Interviewer: The target is the minor tail protein, with this sequence: MWPELFGMFGGIAGTGGLAVVMWQSVFRPKVPQITETEAVQKLSAAIREEIRKENAELRKRMEVVVTAVVGLVDLLDDLFPKITGLTDEERIALRHKINLAKLTT

The starting minibinder is: SILAFLKALLVIVKALLLNVKTQLKEAKLVEEEPEPNPETTDNIKDLEKQIKAIKILIKVIKELYKLIEKKKKKNDDDDDDDDDDDDIDIDID

Co-folded model of the target and the binder:
């Protein structure tokens, strides 16, 4: 678990060169006045592109999560009728919760 | 046994919840930018939906475990989960 979390952050660190460039651009005031506007625009574009990349990676990981959640719902749907000894009231209440999870995803 | 299976499944689902909560934390760090991106807001909302769904599934698995265990023992009507869903708000309506 913990090493896998570091691996996830390691992908972000792998683009560390771009992050360093952006950090230096923000904290190092060495841009001439006219090129200051152009440098700010280029920095803003680079930040937006990095955010777009991070959002795309997050969405890809979220697709895995959605697949897992749908799989869990399907597993419970298949398992639930095979469980004996539940009262009708218990079955209705649990079925309702399973359906709620389906609708939430 | 079914109880062992449910217990293993619960461990896996709780690990999934932690992973998604970590993803939500990362997404919220991106949102702190001066110009919020609508895509970032949508990602946060989708992650919150998944967290809500996973919490419901954890509750179902716990209830199933308790009901099957009660059938075998005919006792134990306590809610004795340490890191459970006290925070979960299940909106039935």
């Amino acid at each position: 678990m913990w090493p896998e979390l570091f691996g996830m952050f390691g992908g972000i660190a792998g683009t560390g060169g771009l992050a360093v460039v952006m950090w230096q651009s923000v904290f190092r005031p060495k841009v001439p006045q006219i090129t200051e506007t152009e440098a700010v625009q280029k920095l803003s574009a680079a930040i937006r592109e990095e955010i777009r990349k991070e959002n795309a990676e997050l969405r890809k990981r979220m697709e895995v999560v959605v697949t897992a959640v749908v799989g869990l719902v399907d597993l419970l749907d298949d398992l639930f009728p095979k469980i004996t000894g539940l009262t009708d009231e218990e079955r209705i209440a649990l079925r309702h919760k399973i359906n709620l999870a389906k609708l939430t995803t | 046994s079914i109880l062992a299976f449910l217990k293993a499944l619960l461990v896996i689902v709780k690990a999934l919840l932690l992973n998604v909560k970590t993803q939500l934390k990362e997404a919220k760090l991106v949102e702190e930018e001066p110009e919020p991106n609508p895509e970032t807001t949508d990602n946060i909302k989708d992650l919150e939906k998944q967290i809500k769904a996973i919490k419901i599934l954890i509750k179902v698995i716990k209830e199933l475990y308790k009901l099957i265990e009660k059938k075998k023992k005919k006792n134990d009507d306590d809610d004795d989960d340490d890191d459970d869903d006290d925070d979960i708000d299940i909106d039935i309506d």

Designer: Nothing here has been measured, and all structures and effects on binding are a model's predictions.

Interviewer: What happens with L57Y and L67W, both in the binder's second helix?

Designer: Predicted binding is greatly reduced, so the starting design remains the parent sequence. Binder Leu57 normally rests against target Leu72, Val73 and Ala101, and binder Leu67 against target Leu86 and Glu90. The variant cannot be placed reliably on the target. The aromatic rings may be too bulky, though either edit could be responsible.

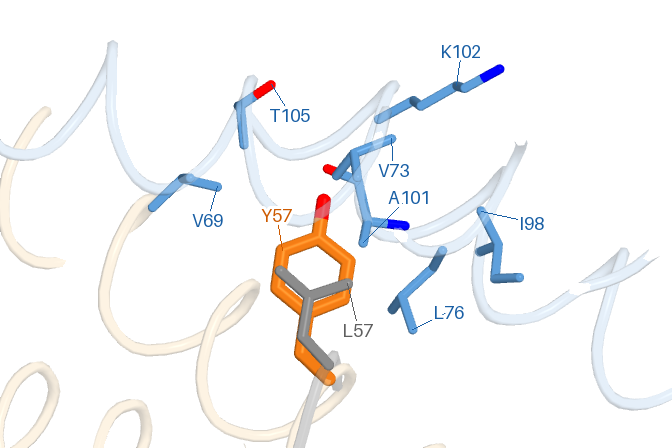
L57Y is laid onto the parent's pose near target Val73, Ile98 and Ala101, with the old side chain gray, the new one orange and target residues blue. Here and below, any dashes link polar atoms that lie close in one sampled model; some don't hold up in repeat predictions, and the text doesn't count them.

Interviewer: What about V13D in the first helix and E39N in the second?

Designer: Predicted binding is essentially unchanged, and neither edit is kept. Binder Asp13 only grazes target Leu72, where valine packed, and binder positions 39 and 40 let go of target Asn55. New hydrophobic contacts, including binder Ile12 against target Leu72, may compensate.

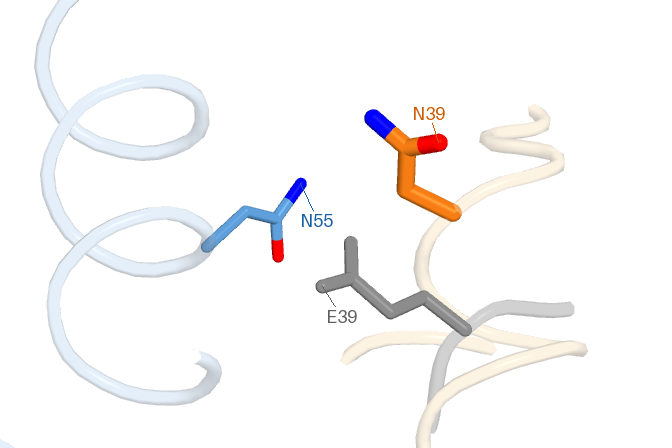
E39N is shown beside target Asn55.

Interviewer: And Q23V with A53Q, one in each helix?

Designer: This variant is expected to be a weaker binder and is set aside. Binder Gln23 lies against target Arg61, whereas the shorter valine only brushes target Leu58. Binder Gln53 keeps alanine's contact with target Thr104, adding Val69 and a hydrogen bond to the Ala101 backbone, but nearby packing on target Val66 and Lys97 disappears. The losses seem to outweigh the gains.

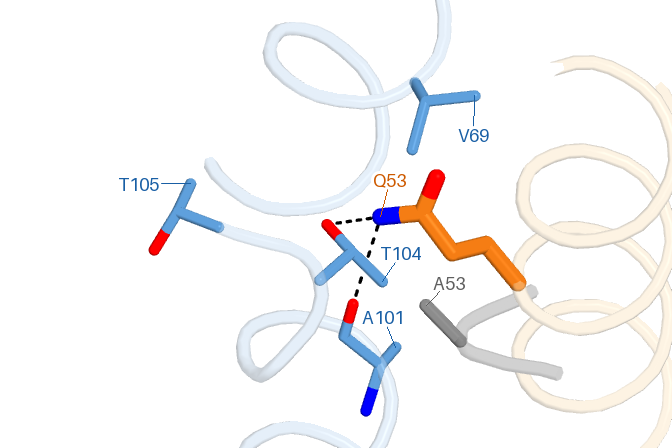
A53Q is shown among target Val69, Ala101 and Thr104.

Interviewer: How do T22S and L57W fare?

Designer: Predicted binding is sharply reduced, and the parent sequence stays. Binder Thr22, in the first helix, has no lasting target contact to lose, and the variant yields no trustworthy pose. Since both aromatic replacements of binder Leu57 end this way, I infer that the space by target Val73 and Ala101 suits leucine better than a large ring.

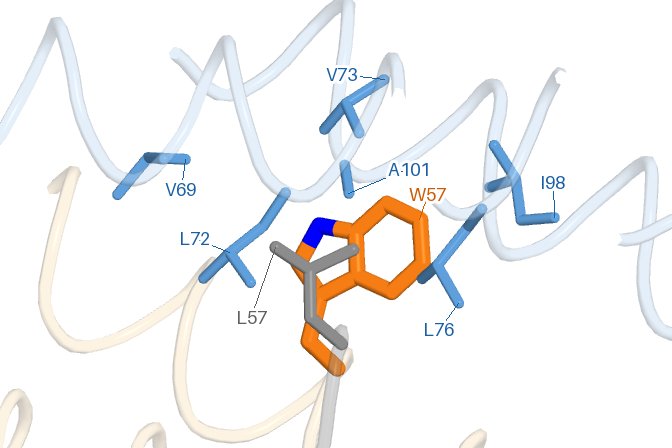
L57W is overlaid on the parent's pose beside target Leu72, Val73 and Ala101.

Interviewer: What comes of I12R in the first helix with Q50L in the second?

Designer: Predicted binding is improved, and this becomes the parent sequence. Binder Gln50 lies on target Val65 and Val66; leucine keeps both and also reaches target Met62 and Thr105. A nonpolar side chain plausibly suits this greasy patch better than an amide. Binder position 12 makes no steady contact before or after, although the pairing leaves its share unknown.

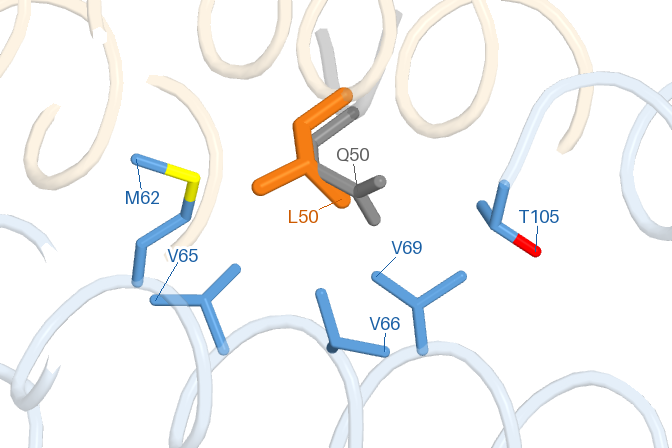
Q50L is shown near target Met62, Val65 and Val66, with the old binder laid onto the new pose.

Interviewer: What about L9Y in the first helix and E33I in the connecting loop?

Designer: The variant is expected to be a stronger binder, so both edits carry forward. Binder Tyr9 retains leucine's contacts with target Leu72 and Leu75, adds Leu76 and hydrogen bonds to the Leu72 backbone. Binder Glu33 hardly reaches target Ile51, while isoleucine nestles against target Ala19, Val20, Trp23 and Ile51, a hydrophobic cluster that probably disfavors a charge. Either edit, or both, could supply the gain.

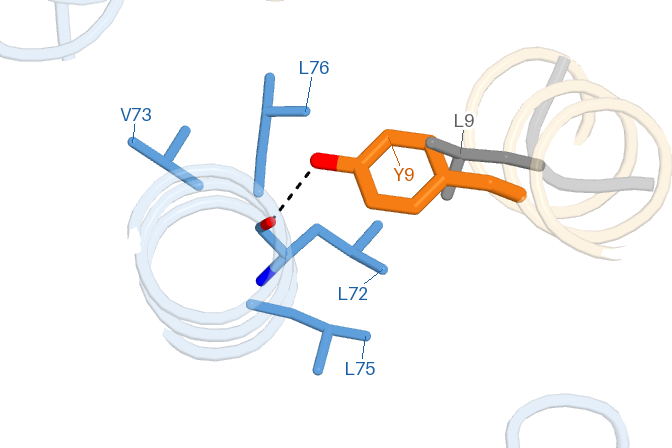
L9Y is shown near target Leu72, Leu75 and Leu76, with the old binder laid onto the new pose.

Interviewer: Suppose the first helix takes R12Y and Q23R?

Designer: Predicted binding is reduced, and both edits are dropped. Binder Tyr12 gains a contact with target Leu72. However, binder Arg23 loses glutamine's hydrogen bond to the target Met62 backbone and, while touching target Leu58, puts a positive charge near target Arg61. The salt bridge from binder Glu26 to that arginine also goes. Together with Q23V, this suggests that glutamine fits here particularly well.

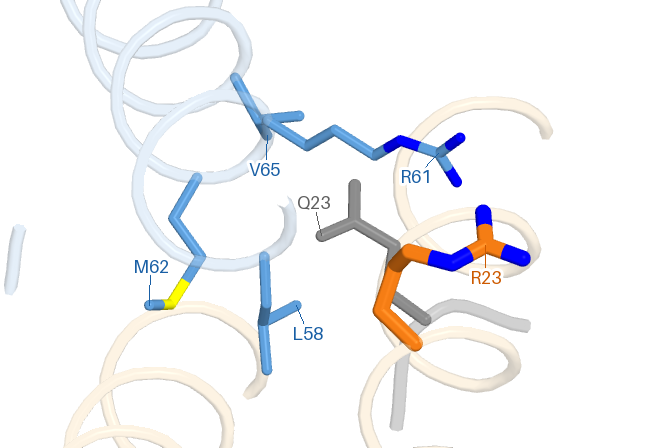
Q23R is shown with target Leu58, Arg61 and Met62.

Interviewer: And N19A with T22A, in that same helix?

Designer: Predicted binding stays about level, so the parent sequence stands. Binder Asn19 only skims target Val65, binder Thr22 has no regular partner, and neither alanine engages the target. There is apparently little to lose by trimming them.

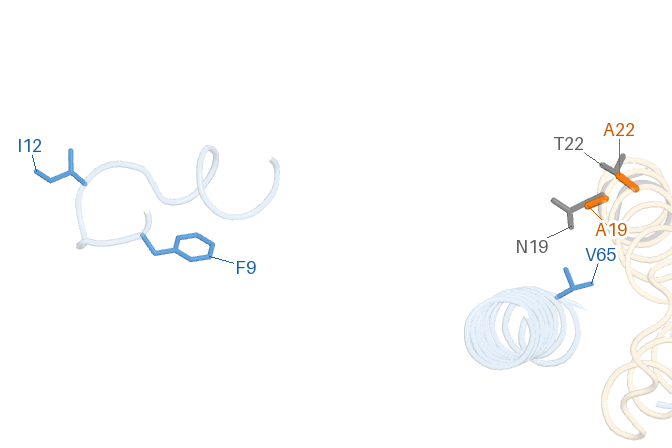
N19A and T22A are shown with target Phe9, Ile12 and Val65.

Interviewer: What do F5T in the first helix and I56F in the second do?

Designer: They improve predicted binding, and both join the parent sequence. Binder Phe56 keeps isoleucine's contacts with target Leu100 and Ala101 and adds Lys97, whose long hydrocarbon stem can support a ring. Binder Thr5 holds target Leu79 but gives up Leu75, while binder Leu6 gains target Leu79. Binder Tyr9 loses its hydrogen bond, so that bond seems dispensable. The two edits' contributions cannot be separated.

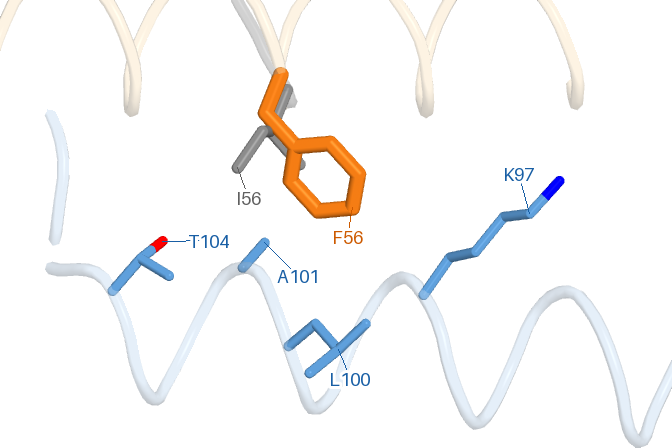
I56F is shown beside target Lys97, Leu100 and Ala101.

Interviewer: How about N43M and L67F, toward opposite ends of the second helix?

Designer: A weaker binder is expected, and neither is retained. Binder Asn43 hydrogen bonds to target Arg59 and the Asn55 backbone. Methionine touches both, along with target Leu58, but forms neither bond, which may be the cost. Binder Phe67 meets target Leu86 and Glu90 just as leucine does, though a penalty from its ring remains possible.

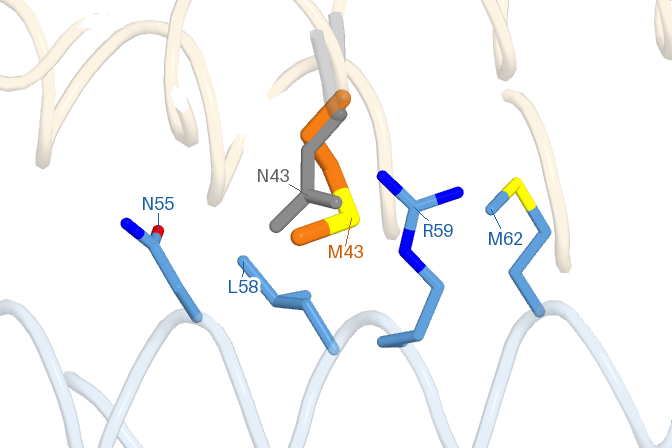
N43M is shown with target Asn55, Leu58 and Arg59.

Interviewer: What about D42R and I61P, also in the second helix?

Designer: Predicted binding is greatly reduced, leaving the parent sequence in place. Binder position 42 scarcely meets target Arg59 with either side chain. Binder Ile61 sits against target Leu76, and proline loses that contact. Proline also lacks the backbone hydrogen that a helix needs for its internal bonding, making it the likelier cause.

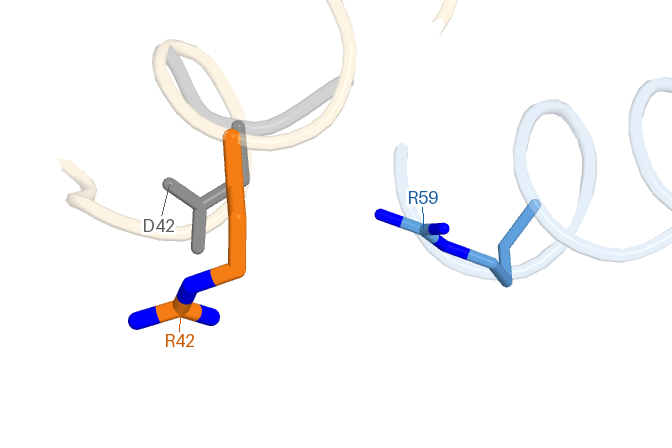
D42R is shown beside target Arg59.

Interviewer: And E35P in the loop with L64I in the second helix?

Designer: Predicted binding is about the same, and the edits are not adopted. Binder Pro35 still touches target Arg48 but loses glutamate's salt bridge to it and the contact with target Ile51. At binder position 64, isoleucine trades target Phe80 and Ile83 for Leu76 and Leu94, perhaps an even exchange of hydrophobic partners.

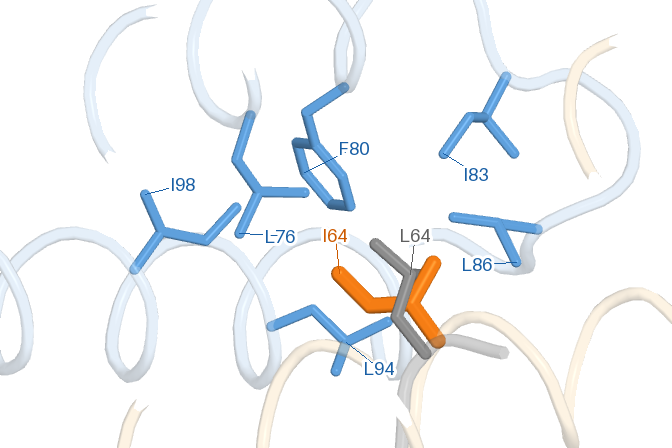
L64I is shown among target Leu76, Phe80, Ile83 and Leu94.

Interviewer: What if E26Q and E35Q remove two negative charges?

Designer: There is no clear change in predicted binding, so the parent sequence continues. In the first helix, binder Gln26 replaces the salt bridge to target Arg61 with a hydrogen bond and touches target Gly16 and Leu58. Binder Gln35 stays against target Arg48 and Ile51 without a salt bridge. Neither charge appears essential.

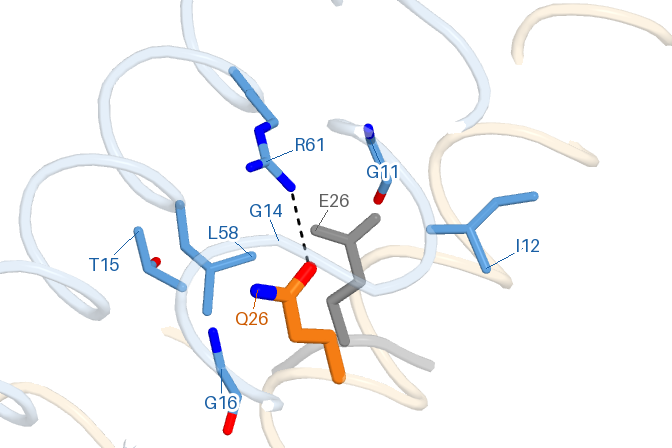
E26Q is shown near target Gly16, Leu58 and Arg61.

Interviewer: How does L29R, late in the first helix, do with A53T?

Designer: It leaves predicted binding roughly unchanged, and neither edit is kept. Binder Leu29 has only a glancing contact with target Val20, and arginine finds no stable partner. Binder Thr53 meets target Thr104 more fully than alanine does, apparently without much net benefit.

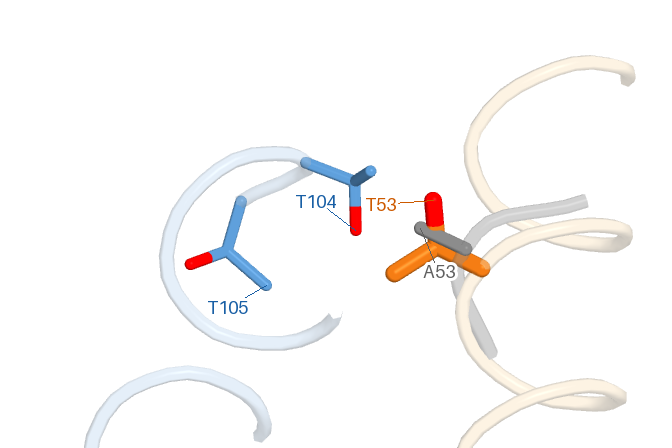
A53T is shown next to target Thr104 and Thr105.

Interviewer: And V13I with E35S?

Designer: This is expected to bind about as well as the parent sequence, which stays. Binder Ile13 adds target Val69 to valine's contact with Leu72, while the short binder Ser35 nearly loses touch with target Arg48 and Ile51. The effects could cancel, but earlier variants suggest that both positions are tolerant.

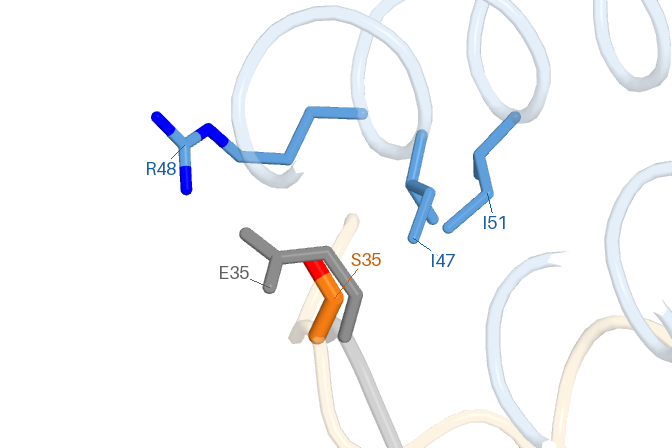
E35S is shown with target Ile47, Arg48 and Ile51.

Interviewer: What about L29M with I68G, late in the second helix?

Designer: A much weaker binder is expected, so the variant is discarded. Binder Met29 has no steady contact, and Gly68 loses isoleucine's hold on target Ile83. The pose shifts, taking binder Ile2 and Leu6 off target Leu79. Glycine removes a hydrophobic side chain and tends to loosen helices, so I suspect it more than the methionine.

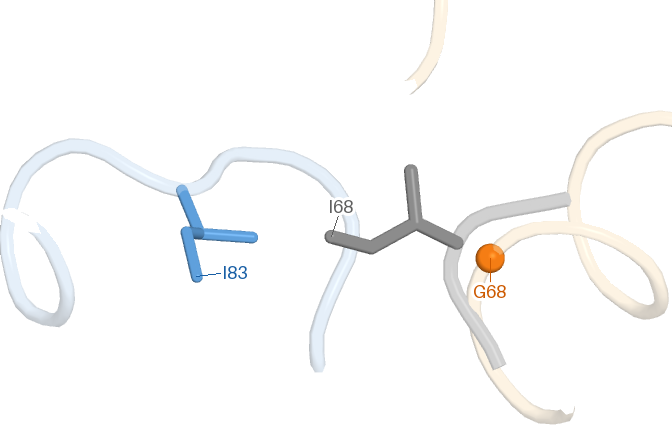
I68G is shown beside target Ile83.

Interviewer: What happens when E35P is paired with I68V?

Designer: Predicted binding is effectively unchanged, and the parent sequence is retained. Binder Pro35 again touches target Arg48 without a salt bridge, and binder Val68 preserves the contact with target Ile83. Set against glycine, this suggests that a smaller side chain suffices if it still reaches its hydrophobic partner.

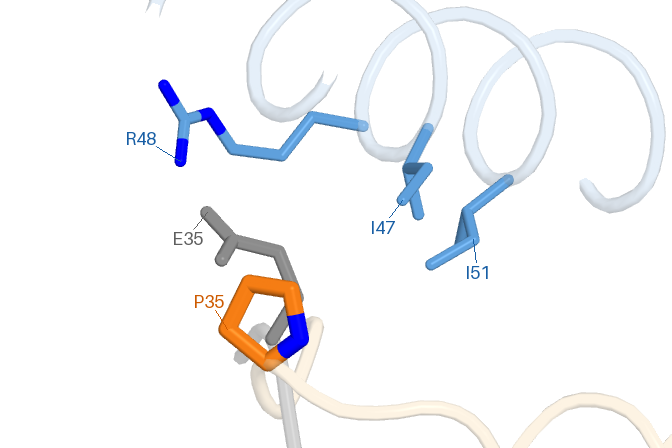
E35P is shown near target Ile47, Arg48 and Ile51.

Interviewer: And V20L in the first helix with L64V?

Designer: Predicted binding is reduced, and neither edit carries forward. Binder Leu20 touches target Val65 as valine does, but nearby binder Leu16 loses target Val65 and Ala68. Binder Val64 gives up target Phe80 and only grazes Ile83 and Leu94. Valine may be too short there, or the larger residue at position 20 may displace the first helix.

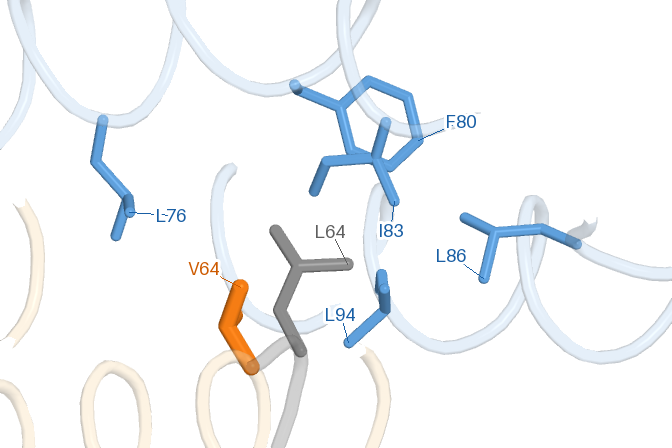
L64V is shown among target Phe80, Ile83 and Leu94.

Interviewer: Which design comes out best overall?

Designer: The one carrying F5T, L9Y, I12R, E33I, Q50L and I56F. It is expected to be a much stronger binder than the starting design, and its interface is predicted with confidence. Its sequence is: SILATLKAYLVRVKALLLNVKTQLKEAKLVEEIPEPNPETTDNIKDLEKLIKAIKFLIKVIKELYKLIEKKKKKNDDDDDDDDDDDDIDIDID

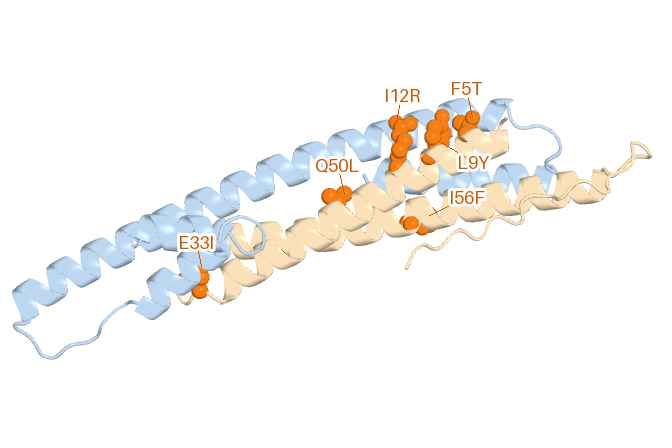
The whole final complex is shown with the target pale blue, the binder pale orange and side chains that differ from the start as orange spheres.

Interviewer: What does this target want from a binder?

Designer: The predictions favor a long hydrophobic face covering the target from Met62 to Ile83. On the binder, that means Tyr9, Leu16 and Val20 in the first helix, and aliphatic side chains at 50, 54, 57, 61, 64 and 68 in the second. They also favor binder Phe56 against target Lys97, Leu100 and Ala101, and binder Ile33 by target Ala19, Val20 and Ile51. Around target Asn55 to Met62, the preference is for hydrogen-bonding amides, binder Gln23 and Asn43, while the charges at binder 26 and 35 seem optional.

Because the edits come in pairs, advice on single positions is an inference. With that caution, the predictions favor binders that avoid large rings at 57 and possibly 67, proline at 61, glycine at 68, a shortened side chain at 64, and replacement of the amides at 23 and 43.